User: The target is a DUF5615 domain-containing protein from Cyanophyceae: MERSIVLDYARQQERVLLTRNCNEFHTLHQANSLHPGILAIYQNADGSKNMSYQNIVKAIANIQIANFTLANQFVILNQWNY
The starting minibinder has 68 residues: QNPFSPYVFLPLPPGLKKMSSKEKMSFFMRLSKAVLPFMKEDEGEEEEEEVERKALSTAKSMLAYVNN

The two are predicted to dock like this:
Amino acid sequence: MERSIVLDYARQQERVLLTRNCNEFHTLHQANSLHPGILAIYQNADGSKNMSYQNIVKAIANIQIANFTLANQFVILNQWNY
Amino acid sequence: QNPFSPYVFLPLPPGLKKMSSKEKMSFFMRLSKAVLPFMKEDEGEEEEEEVERKALSTAKSMLAYVNN
Repeated sequence: MERSIVLDYARQQERVLLTRNCNEFHTLHQANSLHPGILAIYQNADGSKNMSYQNIVKAIANIQIANFTLANQFVILNQWNY
Repeated sequence: QNPFSPYVFLPLPPGLKKMSSKEKMSFFMRLSKAVLPFMKEDEGEEEEEEVERKALSTAKSMLAYVNN
């Protein structure tokens, strides 16, 4: 409910949503995939393996370098931290 | 133990190749500033100066990265 409002805001603003709530937004994506894009960050039980600030910025930059189209996509950002 | 989930809304440009160096730097500054509070969970007293300094450092690194 509150998460659906957040994603609807992203739709209205035509902006990509960055979140750590992978399961909730994956469910919302499956229910309605029409959105500007969702970048989800997976959190490890071992906190030392989580993406750093620089890793997140770099991963987003890699998406932009690749010209990957984020519209209507649910993307696990960790996969772009290369 | 609710996962920390600040929401960041990103206006991502269509592509980096069409952007000048100034435009890329501006983009990386905005991106870095948007992501930094996403990673910080506390204190706001140093927020303006600290955010600007870290964002500048990160944006310079990213500009070098994309130009290599």
What does the site look like?

Model: The binder's strand pairs with the target's at Val16 and Leu18, while its helices cover a target helix bearing Tyr53, Ile56, Val57, Ile60 and Gln64. Target Arg15 and Arg20 add positive charge. All structures and binding effects here are computed, and only experiments could confirm them.

User: Taking the start as the incumbent, the best design so far, what happens with binder Phe27 to Asn and Thr58 to Tyr?

Model: Predicted affinity decreases, so the start stays. In the binder's first helix, Asn27 replaces packing against target Gln64 with a hydrogen bond. In the second, Tyr58 keeps target Tyr53 and bonds to Gln54 but leaves Val57. The new polar contacts may not repay the lost packing.

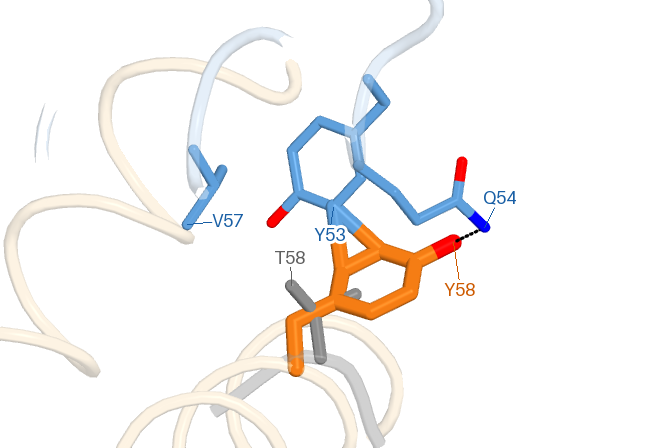
Thr58 to Tyr, with the old side chain gray, the new one orange, and target Tyr53, Gln54 and Val57 blue. In every panel, a dashed line is a polar contact in that particular model; the text counts only contacts that most of the models share.

User: What about Phe9 to Asp with Tyr65 to Ser?

Model: This is a far poorer predicted binder and is dropped. On the binder's strand, Phe9 nestles among target Val6, Tyr9, Ala10, Arg15 and Leu17; on its second helix, Tyr65 meets target Lys58, Asn62 and Ile65. Neither small, polar replacement holds a contact, and the backbone bond to target Leu18 disappears.

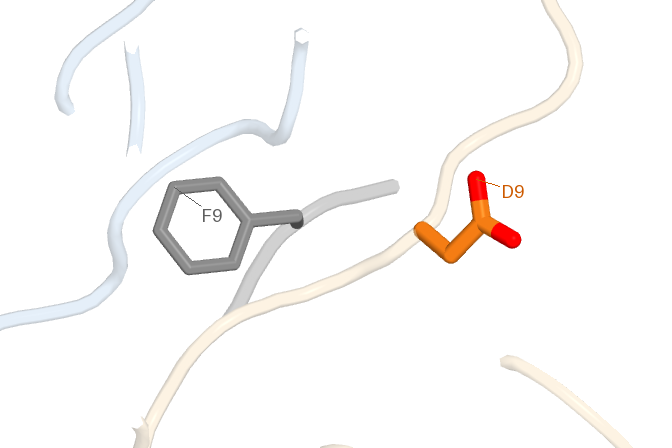
Phe9 to Asp, with the old binder overlaid on the new pose.

User: And Pro11 to Arg with Asp42 to Ile?

Model: Predicted affinity increases, making this the incumbent. In the binder's loop, Pro11 only grazed target Arg15, whereas Arg11 hydrogen-bonds to the backbone of target Gln13, despite Arg15's like charge nearby. Binder position 42 has no lasting contact either way, and Thr58 takes over from Ser32 in bonding to target Tyr53. Neither change can be credited alone.

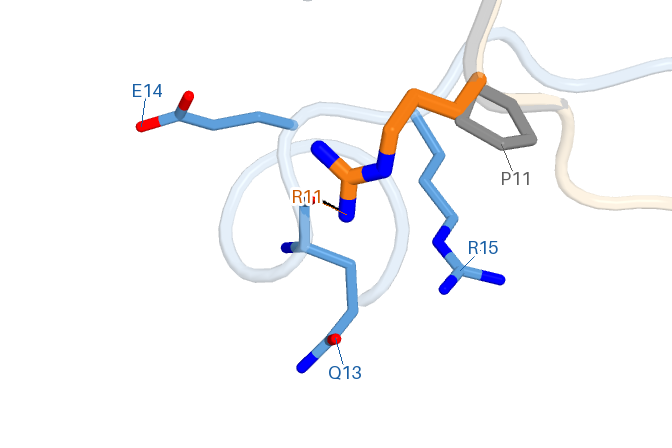
Pro11 to Arg beside target Gln13, Glu14 and Arg15.

User: How about Phe9 to Ile, Leu16 to Asn, Phe38 to Thr and Thr58 to Tyr?

Model: They are predicted to impair binding severely, and the incumbent stays. The variant cannot be placed reliably, so its contacts are unknown. It gives up both the Phe9 ring and the Phe38 ring, which lay against target Leu18, Thr19, Arg20, Ile41 and Ile56, so lost hydrophobic packing is a plausible cause.

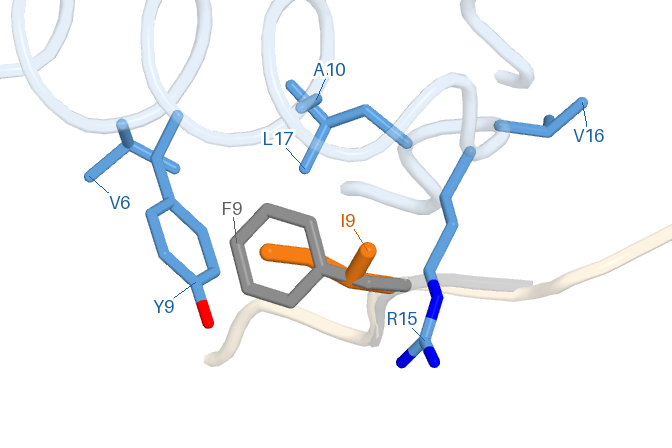
Phe9 to Ile with target Val6, Tyr9, Ala10, Arg15 and Leu17.

User: What do Phe27 to His and Tyr65 to Gln do?

Model: They give a better predicted binder, and both carry forward. Phe27 had no stable contact in the incumbent, while His27 both packs against and hydrogen-bonds to target Gln64, as a polar ring can. Binder Gln65 loses the tyrosine's packing but keeps its bond to target Asn62. The gains near Gln64 may outweigh that loss.

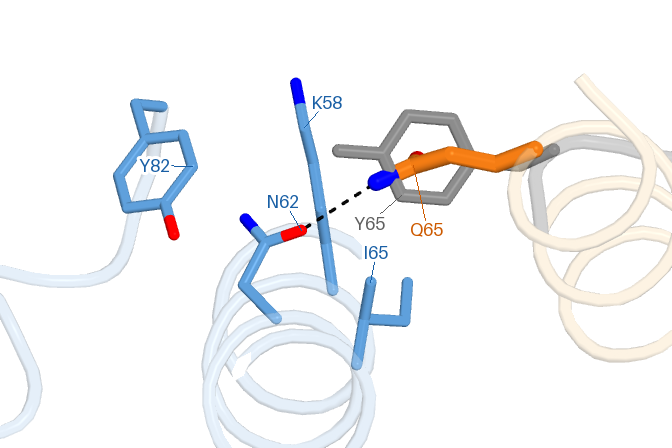
Tyr65 to Gln near target Lys58, Asn62, Ile65 and Tyr82.

User: And Glu41 to Arg with Ile42 to Phe?

Model: Predicted affinity decreases sharply, so neither is kept. Glu41, in the binder's first helix, formed a salt bridge with target Arg20; Arg41 loses the contact, probably because the charges now repel. Binder Ile42 only brushed the target, and the larger Phe42 finds no steady partner.

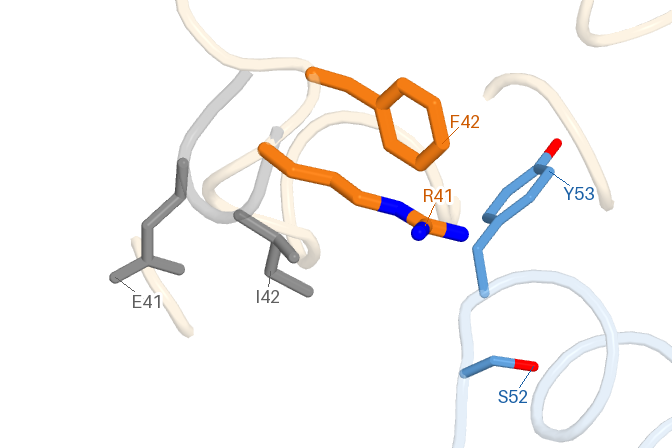
Ile42 to Phe and Glu41 to Arg with target Ser52 and Tyr53, the old binder overlaid on the new pose.

User: What about Pro13 to His and Phe38 to Glu?

Model: This variant is a much poorer predicted binder and is set aside. His13 preserves the loop's backbone bond to target Gln64. Glu38 gains a salt bridge with target Arg20 but abandons Leu18, Ile41 and Ile56, suggesting that a charge pair cannot replace a ring on this hydrophobic patch.

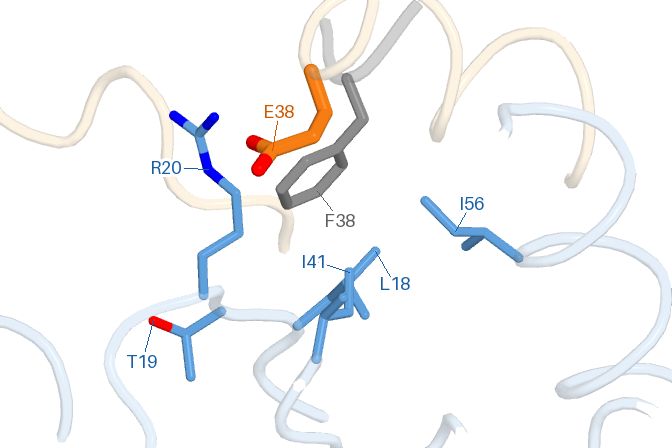
Phe38 to Glu among target Leu18, Thr19, Arg20, Ile41 and Ile56.

User: How do Leu10 to Lys and Glu41 to Asp fare?

Model: They are predicted to impair binding greatly, leaving the incumbent in place. Lys10 loses the strand's backbone bond from that position to target Val16, although binder Phe9 picks one up. Asp41 keeps its charge but loses the salt bridge to target Arg20, perhaps because it is shorter. Binder Tyr7 also sheds packing.

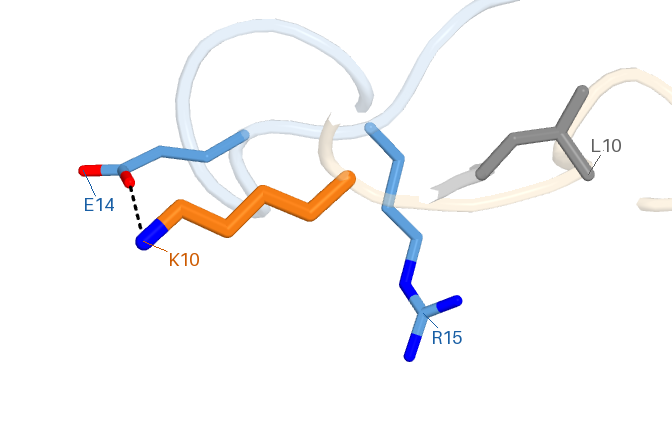
Leu10 to Lys near target Glu14 and Arg15, the old binder overlaid on the new pose.

User: What of Ser5 to Pro, Val8 to Ala, Arg11 to Asp and Glu41 to Ala?

Model: Predicted affinity decreases, and the set is dropped. Binder position 5 has little contact either way, and Ala8 retains valine's backbone bond and packing with target Leu18. Asp11 removes the like charge beside target Arg15 but hardly reaches it. Ala41 forfeits the salt bridge to target Arg20, a likely cost, though not an isolated one.

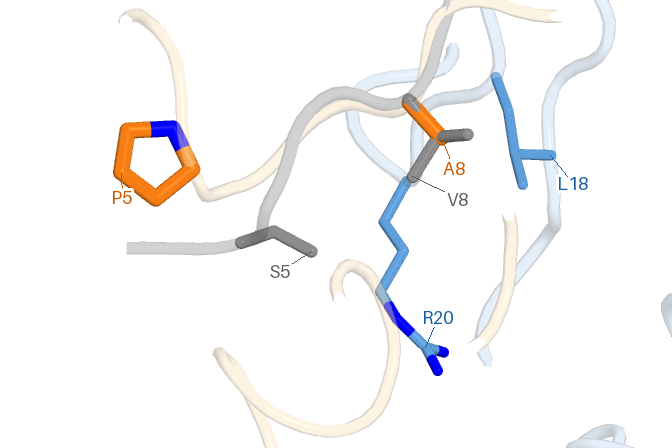
Val8 to Ala and Ser5 to Pro with target Leu18 and Arg20.

User: And Leu31 to Arg with Val35 to Leu?

Model: Predicted affinity decreases steeply, so the incumbent stands. Both sit on the contact face of the binder's first helix. Arg31 keeps target Ile60 but loses Val57, while Leu35 keeps target Tyr53, Ile56 and Val57 but loses Leu18. Added charge and bulk probably fit this nonpolar surface badly.

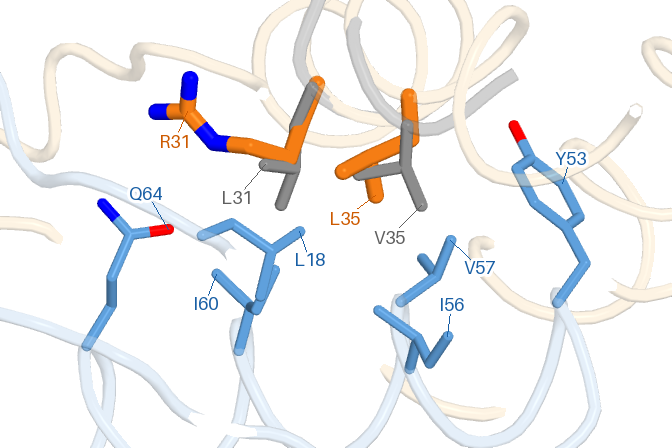
Val35 to Leu and Leu31 to Arg facing target Leu18, Tyr53, Ile56, Val57 and Ile60.

User: What happens with Leu36 to Ile and Gln65 to Tyr?

Model: The pair is predicted to improve binding and becomes the incumbent. Ile36 rests on target Tyr53 as leucine did. The restored Tyr65 keeps the bond to target Asn62 and adds packing against it and Lys58, while binder Phe38 regains its backbone bond to target Arg20. The ring's extra surface may help, which would mean the earlier Gln65 variant advanced despite losing it.

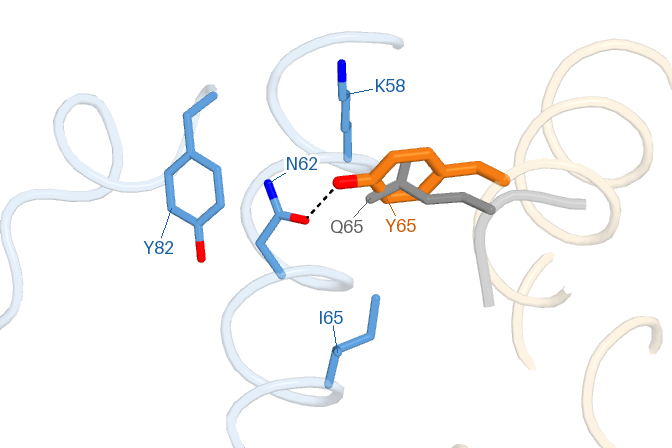
Gln65 to Tyr near target Lys58, Asn62, Ile65 and Tyr82.

User: How about Leu10 to Trp, Arg11 to Glu, Leu16 to Tyr and Lys54 to Phe?

Model: The result is a far poorer predicted binder, and none is retained. Trp10 loses the backbone bond to target Val16, and Glu11 forms no salt bridge with target Arg15. Tyr16 shifts from target Gln64 to Ile65, while Phe54 merely skims target Tyr53, where lysine packed. Tryptophan's bulk may disturb the strand pairing.

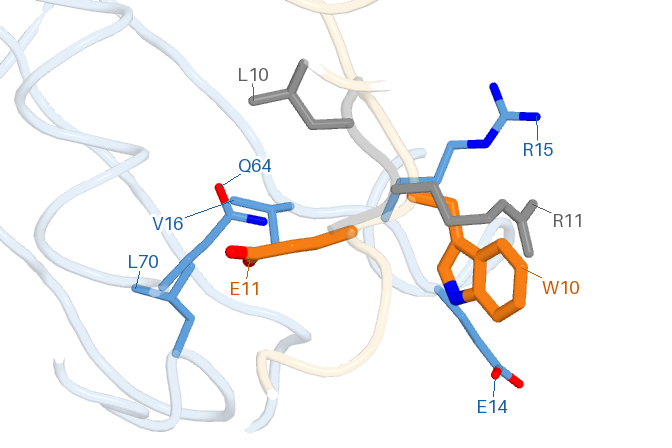
Leu10 to Trp and Arg11 to Glu near target Glu14, Arg15 and Val16, the old binder overlaid on the new pose.

User: And Phe9 to Val with Phe28 to Tyr?

Model: Predicted affinity is about unchanged, so the incumbent remains. The smaller Val9 holds target Tyr9, Ala10 and Arg15 but no longer reaches Val6 or Leu17. In the first helix, Tyr28 keeps target Ala61, adds Val57 and hydrogen-bonds to Gln64. A loss and a gain may be cancelling.

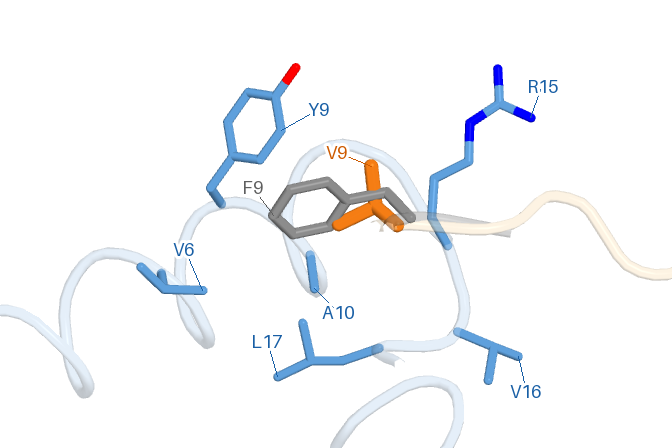
Phe9 to Val with target Val6, Tyr9, Ala10, Arg15 and Leu17.

User: What do Leu10 to Glu and His27 to Gln do?

Model: They are predicted to impair binding and are discarded. Glu10 maintains the backbone bond to target Val16, but its charge may be unwelcome in these nonpolar surroundings. Gln27 still hydrogen-bonds to target Gln64 but lacks histidine's packing, much like Asn27 earlier.

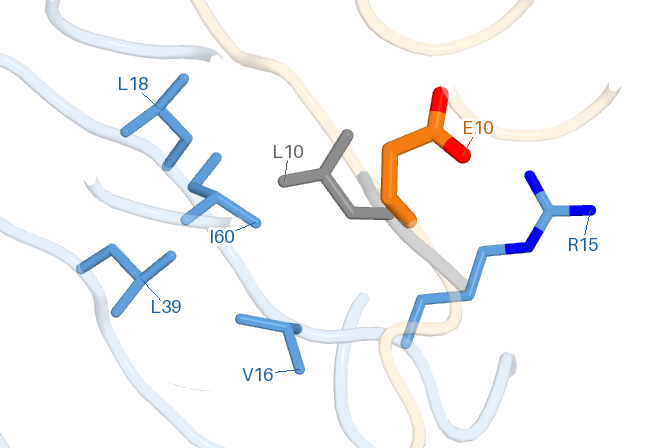
Leu10 to Glu with target Arg15, Val16, Leu18, Leu39 and Ile60.

User: What about Val8 to Ala, Pro37 to Arg, Lys40 to Ala and Lys54 to Arg?

Model: Predicted affinity increases, and all four enter the incumbent. Ala8 preserves the contacts with target Leu18, Arg54 packs against target Tyr53 as lysine did, and binder positions 37 and 40 have no stable contact before or after. These contacts do not explain the gain. Removing proline may steady the first helix, and elsewhere binder Phe9 and Thr58 gain hydrogen bonds to target Arg15 and Tyr53 respectively, while Ile42 settles against target Arg20.

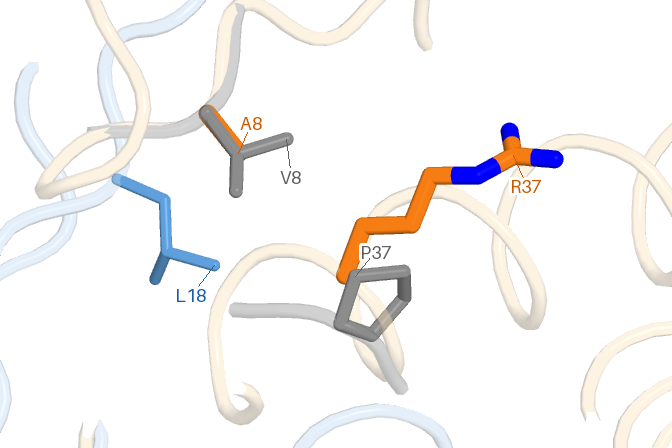
Val8 to Ala and Pro37 to Arg with target Leu18.

User: And Leu10 to Val with Met62 to Gln?

Model: This is a poorer predicted binder, so neither carries forward. Val10 keeps its backbone bond but packs against target Val16 instead of Leu18. Gln62, in the second helix, touches target Val57 and Lys58 as methionine did, though its polarity may suit them less. Nearby, binder Thr58 loses its hold on target Tyr53.

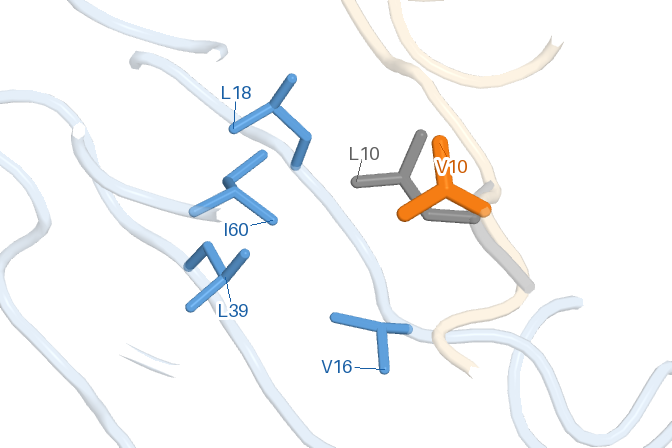
Leu10 to Val with target Val16, Leu18, Leu39 and Ile60.

User: Which design comes out best overall?

Model: The incumbent, a far better predicted binder than the start, with a confidently modelled interface. It carries Val8 to Ala, Pro11 to Arg, Phe27 to His, Leu36 to Ile, Pro37 to Arg, Lys40 to Ala, Asp42 to Ile and Lys54 to Arg.
Its sequence is: QNPFSPYAFLRLPPGLKKMSSKEKMSHFMRLSKAVIRFMAEIEGEEEEEEVERRALSTAKSMLAYVNN

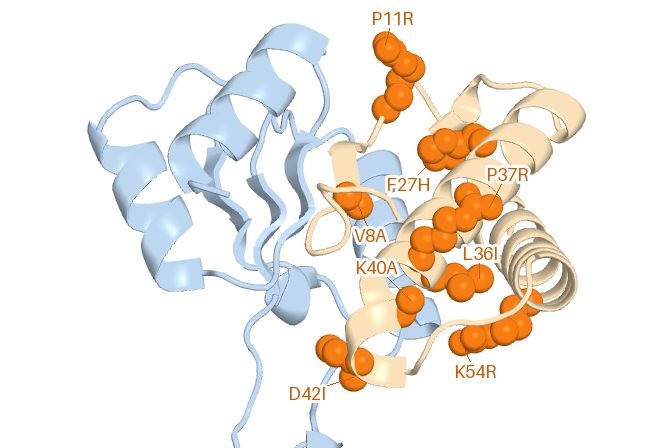
The whole final complex, with the target pale blue, the binder pale orange and side chains that differ from the start as orange spheres.

User: What does this target want from a binder?

Model: Because changes came in groups, preferences at single positions are inferences. The predictions favor a strand paired with target Val16 and Leu18, with aromatic Tyr7, a hydrophobic residue such as Phe at 9, and Leu at 10; Ala suffices at 8. In the binder's helices, they favor nonpolar Leu31, Val35 and Met62 over target Val57 and its neighbors, Phe38 against target Leu18 and Ile41, and Thr58 beside target Tyr53.

Around that core, they favor Glu41 paired with target Arg20, and rings that both pack and hydrogen-bond: His27 at target Gln64 and Tyr65 at target Asn62. They disfavor charge at binder positions 9, 10, 31 and 38, a bulky ring at 10 or 58, and shortening, removing or reversing the acidic side chain at 41.